The target is a DUF6894 domain-containing protein from Methylobacterium, possibly a single domain of it: MPVERYRFHCTDGEHAVIDRTGRWVRNPELIWSHAERVAREVMDSCGSQLDWSEWIVDIHDSKGRRAGMLNFTDVRDERQAA

The starting design is an antibody Fv: VH: EVQLVESGGGLVKPGGSLKLSCTASGFTFSNYYMSWVRQTPEKRLEWVAFINSIDGSTYYPDTVKGRFTISRDNAENTLYLQMSSLKSEDTAIYYCAREKNGRYTYWGLGTTLTVSS VL: DIQMTQSPSSLSASLGGRVTITCKASQDIRKNLAWYQHKPGKGPRLLIHYASRLQPGIPSRFSGSGSGRDYSFSISNLEPEDVATYYCLQQLEQYSFGAGTKLELK

Folding the sequences together gives this model.
């Protein structure tokens, strides 16, 4: 499997945190653990008590195609399953 | 207030070409991903083209790849679908749809393409 | 390609009743699934996104559930305006619609 750069944009439909750097991933299944990490970082940086229920990680492959979405409400604490 | 209006449908013979337009109003067009989705005579919905707003990347299902081209003119708030090498299977009502954060929340009323001898 | 198997293809139910429609994906789609209502002469209308989240403005008698490959959509307290065709859509990889379910009232 070739290494591919994925983008992990976060949005609620009105506001967005655009991933201008991306992540190089060899195993496509790892995009989900990266998405969880990105969502946690956004919540930690902006206030974990804010209402994140409409936020998603919008995952794009290197061609700009959607590779999936992860809702912030499915994100777990790193020490426990979410 | 958000409006999407498709136009340019009609009757075309197999092998022909046709260009559809979708004029957008009531929102900042350049910020939104756009798609074309068609409804066949059998009442199936099929996605046929996508263009993202971030870098303009496009993609298509294999059924139309190489024959259909999506494009946008942000200055004119208009989405296009250029279709060539048309087949009878392309007969459908064509909708444009606005997408962001995984939701197609606004759709046009559609424009009809008939491909027939 | 991810195939969506939607069932039933049609159903008939009484006013005030309840119906359930299912979609099964050919692979795990991790809740990347939406439900749309479609009436002739109009564009599709989004009802449910991310398997179970109700779109703003949609009545709570519409609901969705599921995970993995298996998803369900229900309408309770059926009303005349619910006569339509309903489609699921997966958005994990490209976009695939189910074949649709035509709902009629008895």
């Amino acid at each position: 499997m070739p290494v591919e750069r994925y983008r992990f944009h976060c949005t609620d439909g009105e506001h967005a945190v655009i991933d201008r750097t991306g992540r190089w991933v060899r195993n496509p299944e790892l995009i989900w653990s990266h998405a969880e990490r990105v969502a946690r970082e956004v919540m930690d940086s902006c206030g974990s008590q804010l209402d994140w229920s409409e936020w998603i990680v919008d995952i794009h492959d290197s061609k700009g195609r959607r590779a999936g979405m992860l809702n912030f409400t499915d994100v777990r604490d790193e020490r426990q399953a979410a | 207030e958000v409006q999407l209006v498709e136009s340019g449908g009609g009757l075309v013979k197999p092998g022909g070409s046709l260009k559809l337009s979708c004029t957008a109003s009531g929102f900042t067009f350049s910020n939104y991903y756009m798609s074309w989705v068609r409804q066949t005579p059998e009442k199936r919905l099929e996605w046929v083209a996508f263009i993202n707003s971030i870098d303009g990347s496009t993609y298509y299902p294999d059924t139309v790849k190489g024959r259909f081209t999506i494009s946008r003119d942000n200055a004119e708030n208009t989405l296009y679908l250029q279709m060539s090498s048309l087949k009878s299977e392309d007969t459908a009502i064509y909708y444009c749809a606005r997408e962001k954060n995984g939701r197609y929340t606004y759709w046009g009323l559609g424009t009809t393409l008939t491909v027939s001898s | 390609d991810i195939q969506m198997t939607q069932s039933p293809s049609s159903l008939s139910a009484s006013l005030g009743g309840r119906v359930t429609i299912t979609c099964k994906a050919s692979q795990d789609i991790r809740k990347n699934l939406a439900w749309y209502q479609h009436k002739p002469g109009k564009g599709p209308r989004l009802l449910i996104h991310y398997a179970s989240r109700l779109q703003p403005g949609i009545p709570s008698r519409f609901s969705g559930s599921g995970s993995g490959r298996d998803y369900s959509f229900s309408i309770s307290n059926l009303e005349p305006e619910d006569v339509a065709t309903y489609y699921c859509l997966q958005q994990l990889e490209q976009y695939s619609f189910g074949a649709g379910t035509k709902l009629e009232l008895k």

Numbering is sequential along each chain. Binder residues are marked VH or VL, and unmarked residues are the target's. Every structure and effect on binding here is computed, not measured.

VH sits against the loops around D12, E54 and G64 and reaches strand residue H60. VL lies along the strand from G68 to N71 and meets helical W32, T73 and D74. Both chains contact R66. Each step mutates the parent sequence, meaning the best design so far.

In which direction does Y to G at position 33 of VH shift affinity?

Sharply downward, the prediction says. This CDR-H1 tyrosine packs against H60 and hydrogen-bonds to it. Glycine has no side chain to do either, which probably explains the drop. The salt bridge from VL K31 to D74 also goes.

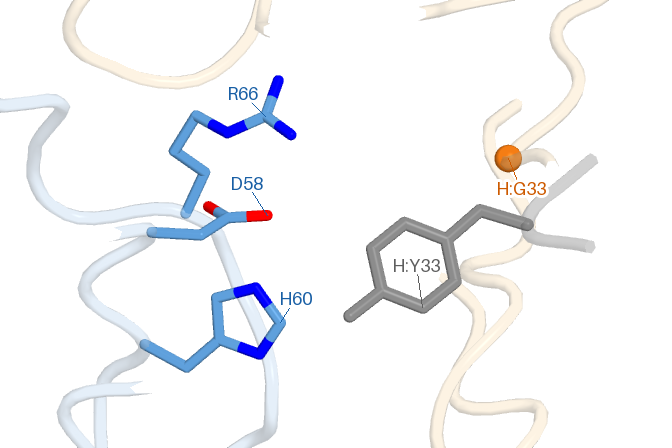
VH Y to G at position 33 near D58, H60 and R66, with the old side chain gray, the new orange and target residues blue. Here and below, any dashes link polar atoms that lie close in one sampled model; a bond that most other predictions lack is treated as absent in the text.

Should I expect N to T at position 101 and G to L at position 102, both in VH, to change binding?

Yes, predicted binding worsens. In CDR-H3, threonine still touches D12 and I56 but lacks asparagine's hydrogen bond to the D12 backbone. Leucine adds packing on R66 and M69, yet VH Y33, VL K31 and VL N32 lose polar contacts. Either mutation could be responsible.

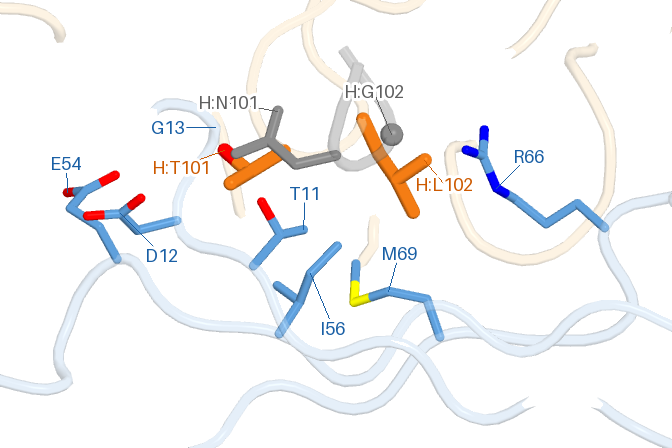
VH N to T at position 101 and G to L at position 102, near D12, I56, R66 and M69.

Is N to F at position 32 of VL an improvement?

No, predicted binding is far weaker. This CDR-L1 asparagine hydrogen-bonds to the M69 backbone. Phenylalanine packs on M69 and W32 but cannot make that bond, and the backbone pairing of VL L92 with G68 disappears. Greasy contact seems a poor substitute here.

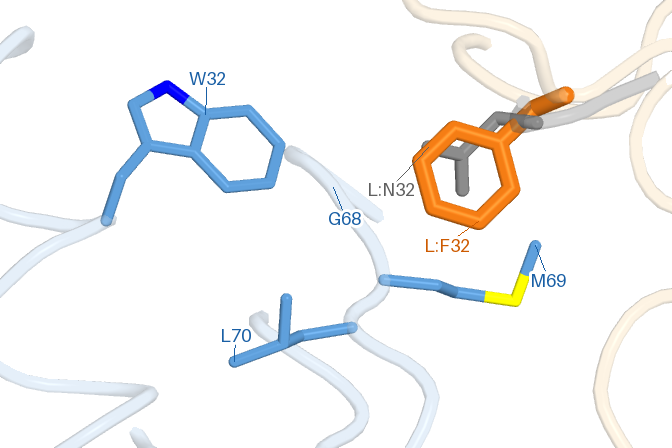
VL N to F at position 32, near W32, G68 and M69.

Could you help me understand how Y to D at position 33 of VH affects recognition?

Predicted recognition suffers badly. The variant has no reliable placement on the target, so its contacts are unknown. Like glycine, aspartate lacks the ring that rests on H60, the likely common cause.

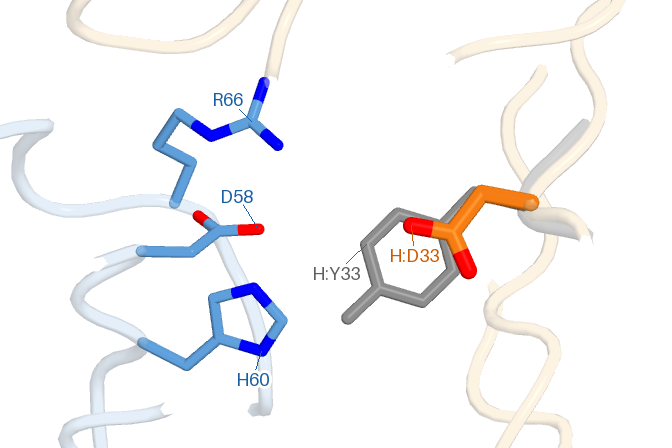
VH Y to D at position 33, near D58, H60 and R66.

Would you expect R to L at position 53 of VL to loosen the binder's hold?

No, the modelled hold tightens. The CDR-L2 arginine packs on T73 and hydrogen-bonds to it, whereas leucine only grazes N71 and T73. The contacts do not explain the gain, but that bond appears dispensable. Leucine joins the parent sequence.

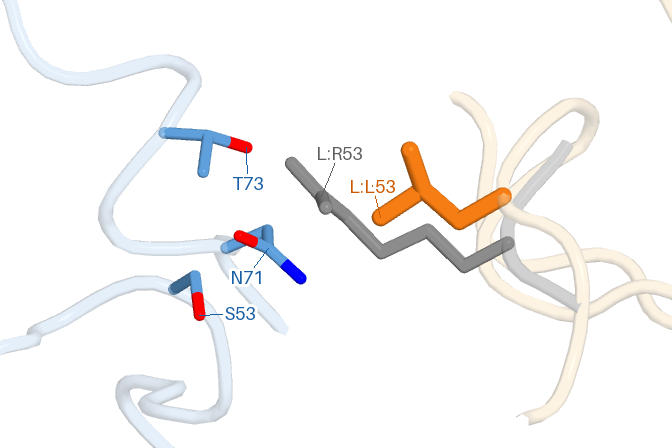
VL R to L at position 53, near N71 and T73.

Which way does affinity move with Y to Q at position 59 of VH and Y to K at position 95 of VL?

Predicted affinity falls steeply. Glutamine keeps the CDR-H2 packing on R65. In CDR-L3, lysine replaces a hydrogen bond to R66 with a nearby positive charge. Repulsion is a plausible cause, though neither mutation is tested alone.

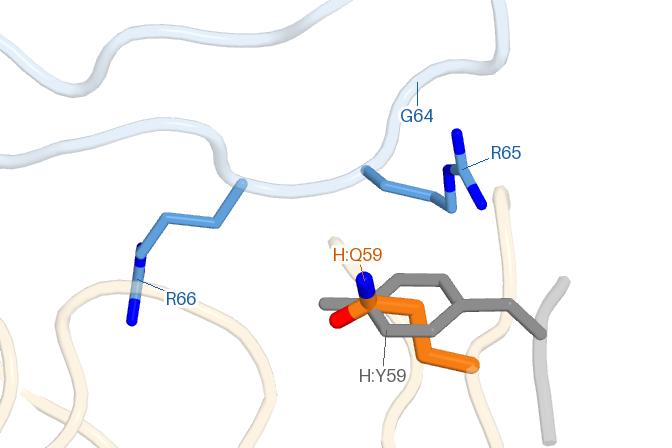
VH Y to Q at position 59, near G64, R65 and R66.

Does E to G at position 99 of VH leave binding intact?

No, predicted binding is much worse, and no dependable arrangement of the complex emerges. Glycine removes the CDR-H3 salt bridge to R66, suggesting that this charge pair anchors the interface.

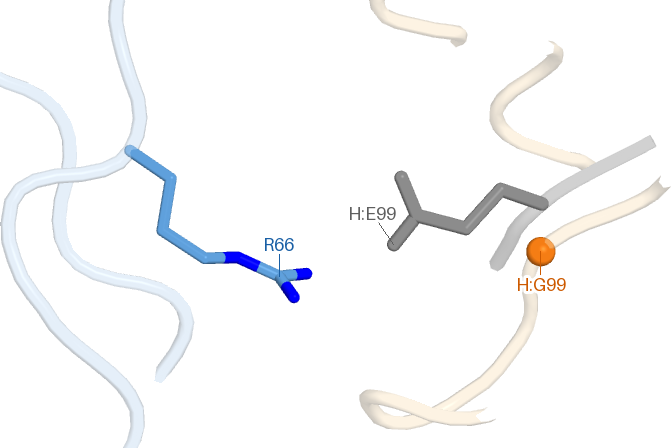
VH E to G at position 99, near R66.

Does E to Y at position 93 of VL improve on the parent sequence?

Yes, predicted binding improves. Glutamate hardly reaches R66, while tyrosine packs against D61, R65 and A67, and its backbone hydrogen-bonds to that of R66. This CDR-L3 gain apparently outweighs VL L92 losing its contact with W32 and its bond to G68. The tyrosine is kept.

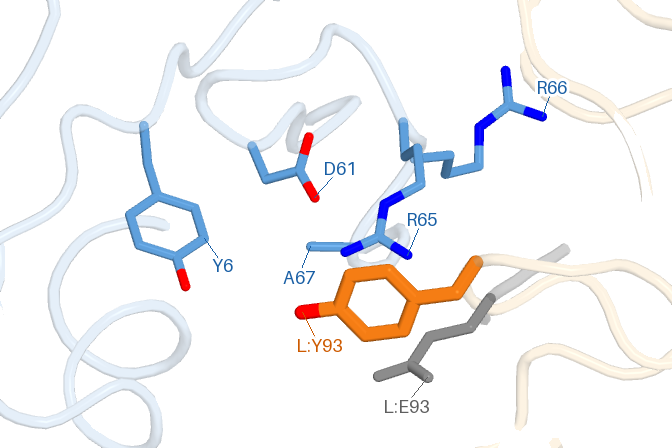
VL E to Y at position 93, near D61, R65, R66 and A67.

How is recognition affected by I to W at position 54 of VH with Y to D at position 93 of VL?

It suffers in the prediction. The CDR-H2 isoleucine touches H9 and I18, but tryptophan keeps only I18. Aspartate gives up the tyrosine's packing and backbone bond. That fits the previous step, though the tryptophan may share the blame.

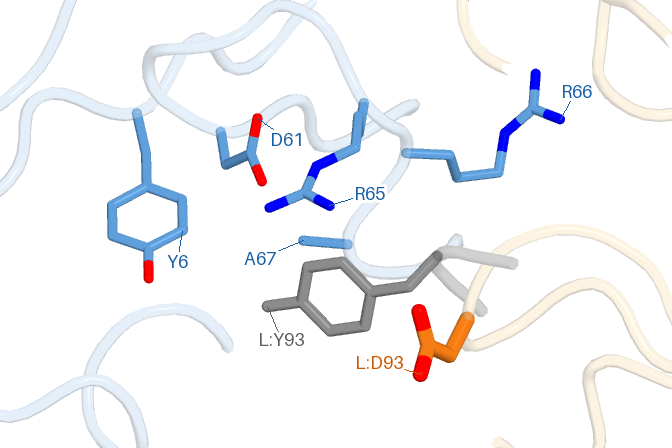
VL Y to D at position 93, near D61, R65, R66 and A67.

Would N to L at position 32 and L to F at position 53, both in VL, loosen the hold?

Yes, the predicted hold loosens greatly. Position 53 stays at the margin of N71 and T73. Leucine at position 32 packs on G68 and M69 but lacks the bond to the M69 backbone, making it the likelier culprit.

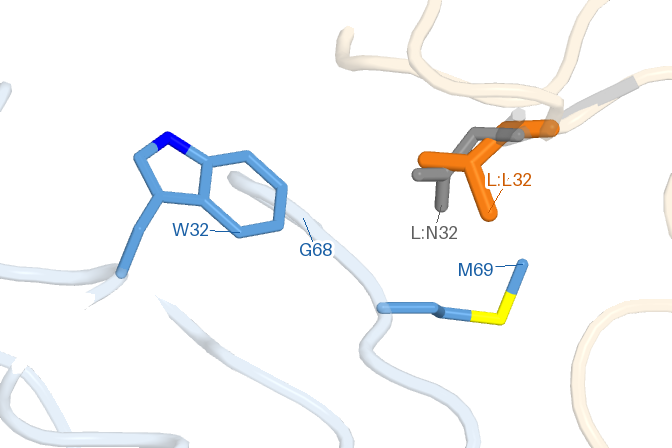
VL N to L at position 32, near W32, G68 and M69.

Where does affinity go with E to W at position 99 and N to E at position 101 of VH?

Far downward in the prediction, which leaves the binder's position uncertain. Tryptophan cannot form the salt bridge with R66. Glutamate cannot donate asparagine's hydrogen bonds to the D12 and E54 backbones, and it brings negative charge to an acidic patch. Both may contribute.

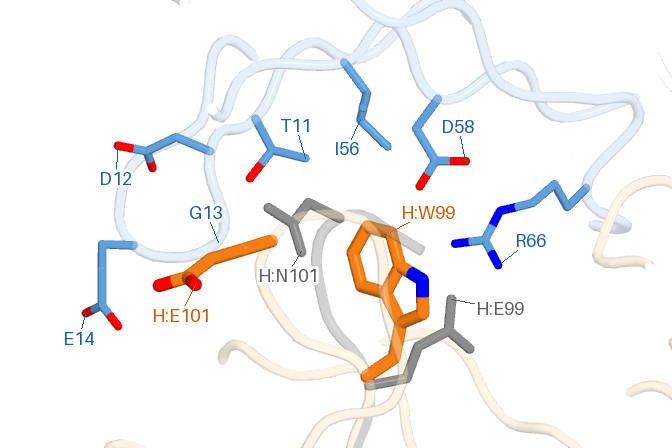
VH E to W at position 99 and N to E at position 101, laid onto the earlier design's pose near D12, I56 and R66.

Should I expect T to I at position 58 of VH to alter binding?

No, predicted binding is about the same. Neither residue at this CDR-H2 position makes lasting contact with the target, although VL Q91 loses its packing on M69. The parent sequence stays.

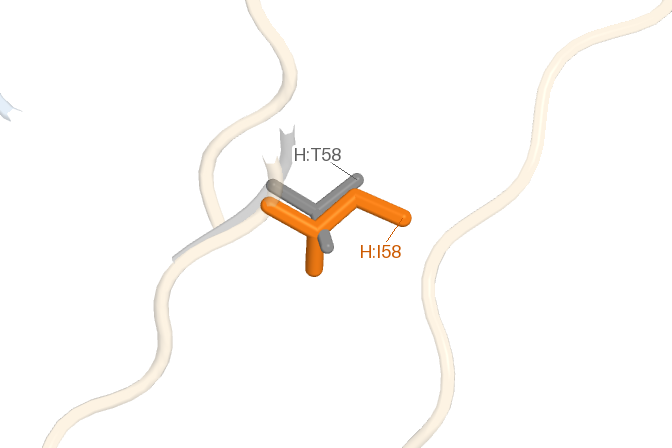
VH T to I at position 58, with no target residue close enough to draw.

Is T to F at position 105 of VH an improvement?

No, it is a large predicted setback. Neither residue steadily touches the target, but VH N101 loses its bond to D12 and VH R103 its salt bridge with E54. The bulky ring may disturb CDR-H3 indirectly.

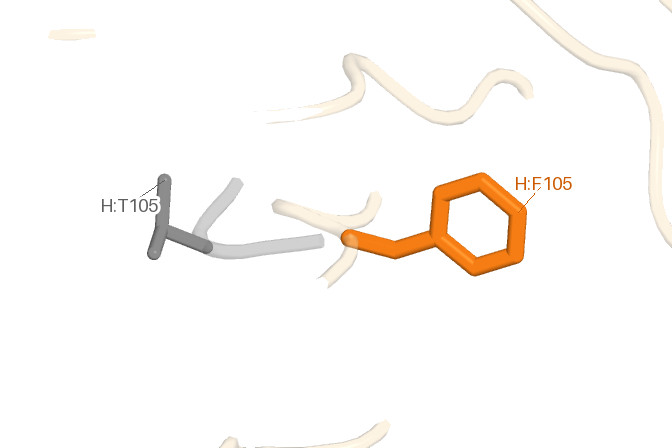
VH T to F at position 105, with the old binder laid onto the new pose and no target residue close enough to draw.

What does Y to D at position 50 of VL do to recognition?

Modelled recognition suffers greatly. This CDR-L2 tyrosine lies across L70, N71 and D74, hydrogen-bonding to D74 and the N71 backbone. Aspartate manages only a bond to N71. It probably offers too little surface, and its charge is ill suited to nearby D74.

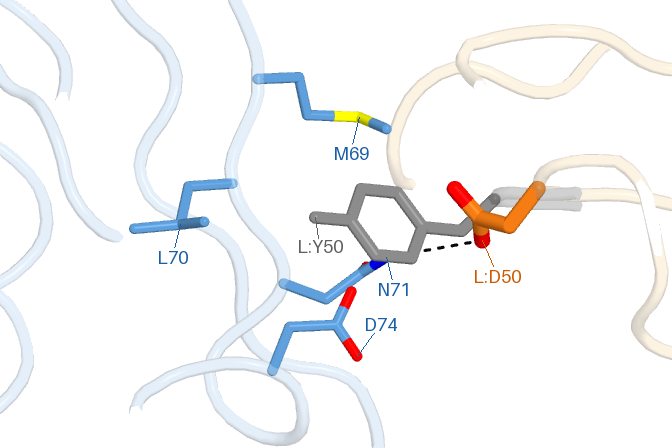
VL Y to D at position 50, near L70, N71 and D74.

Would you expect K to S at position 100 and G to L at position 102 of VH to loosen the hold?

Yes, the predicted hold is far looser, with no trustworthy bound position. In the parent sequence, lysine packs on G13 and glycine just brushes I56, R66 and M69. Leucine may crowd that space, but it is never tested alone.

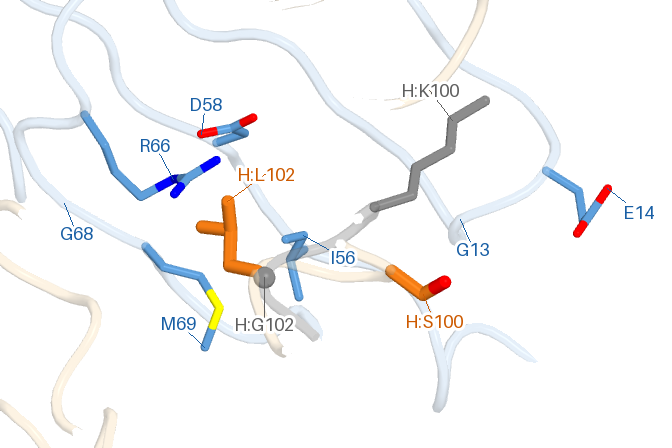
VH K to S at position 100 and G to L at position 102, near G13, I56, R66 and M69.

In which direction do Y to W at position 59 of VH and L to I at position 92 of VL shift affinity?

Upward, the prediction says. Tryptophan keeps the packing on G64 and R65 and extends it to R66, while isoleucine, like leucine, only skims R66 to G68. VH S57 and VL Y93 also gain packing. The broader ring may be responsible, but the mutations are tested together, and both are kept.

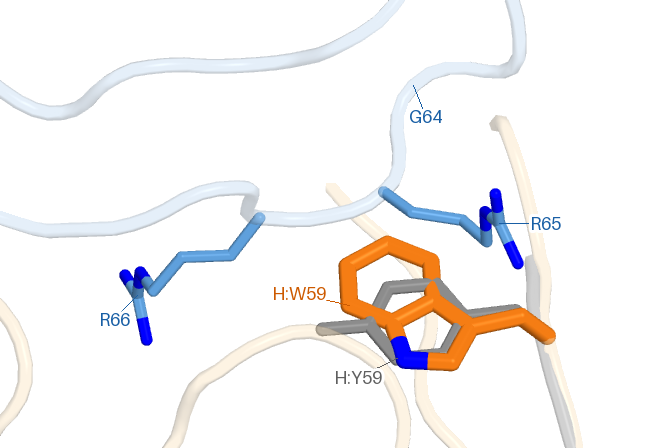
VH Y to W at position 59, near G64, R65 and R66.

Does N to D at position 32 of VL leave binding intact?

No, predicted binding is much weaker. Aspartate has nearly asparagine's shape and still packs on M69, but it lacks the amide that can donate a hydrogen bond to the backbone. Every replacement tried here loses that bond, which points to its importance.

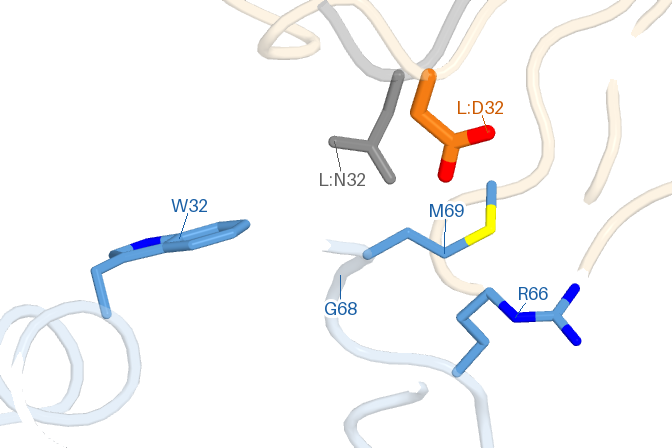
VL N to D at position 32, near G68 and M69.

The best design overall carries VH W59 with VL L53, I92 and Y93. It is predicted to bind far better than the start, through a confidently modelled interface.

Its sequence is: VH: EVQLVESGGGLVKPGGSLKLSCTASGFTFSNYYMSWVRQTPEKRLEWVAFINSIDGSTWYPDTVKGRFTISRDNAENTLYLQMSSLKSEDTAIYYCAREKNGRYTYWGLGTTLTVSS VL: DIQMTQSPSSLSASLGGRVTITCKASQDIRKNLAWYQHKPGKGPRLLIHYASLLQPGIPSRFSGSGSGRDYSFSISNLEPEDVATYYCLQQIYQYSFGAGTKLELK

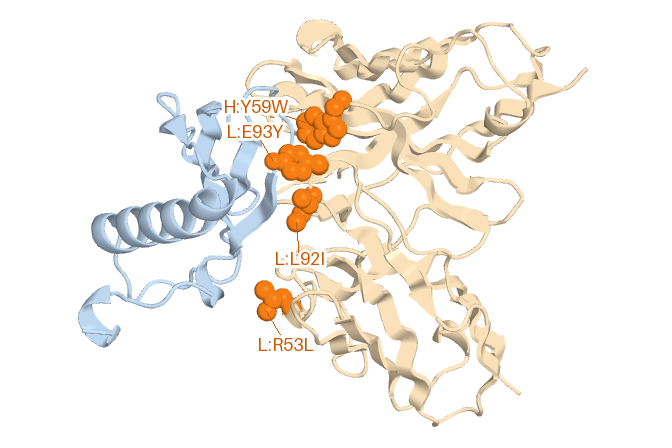
The final complex, with the target pale blue, the binder pale orange and side chains that differ from the start as orange spheres.

For this target, the predictions favor an acidic partner for R66 at VH 99 and aromatic rings at VH 33 against H60, VL 50 across L70 to D74, and VL 93 against D61, R65 and A67. They also favor asparagine at VL 32 to bond with the M69 backbone, and leucine over arginine at VL 53. Paired mutations more tentatively support tryptophan at VH 59, asparagine at VH 101, glycine at VH 102 and tyrosine at VL 95. The predictions argue against replacing those rings with small or acidic residues, trading backbone hydrogen bonds for hydrophobic bulk, placing positive charge beside R66, and putting a bulky ring at VH 105.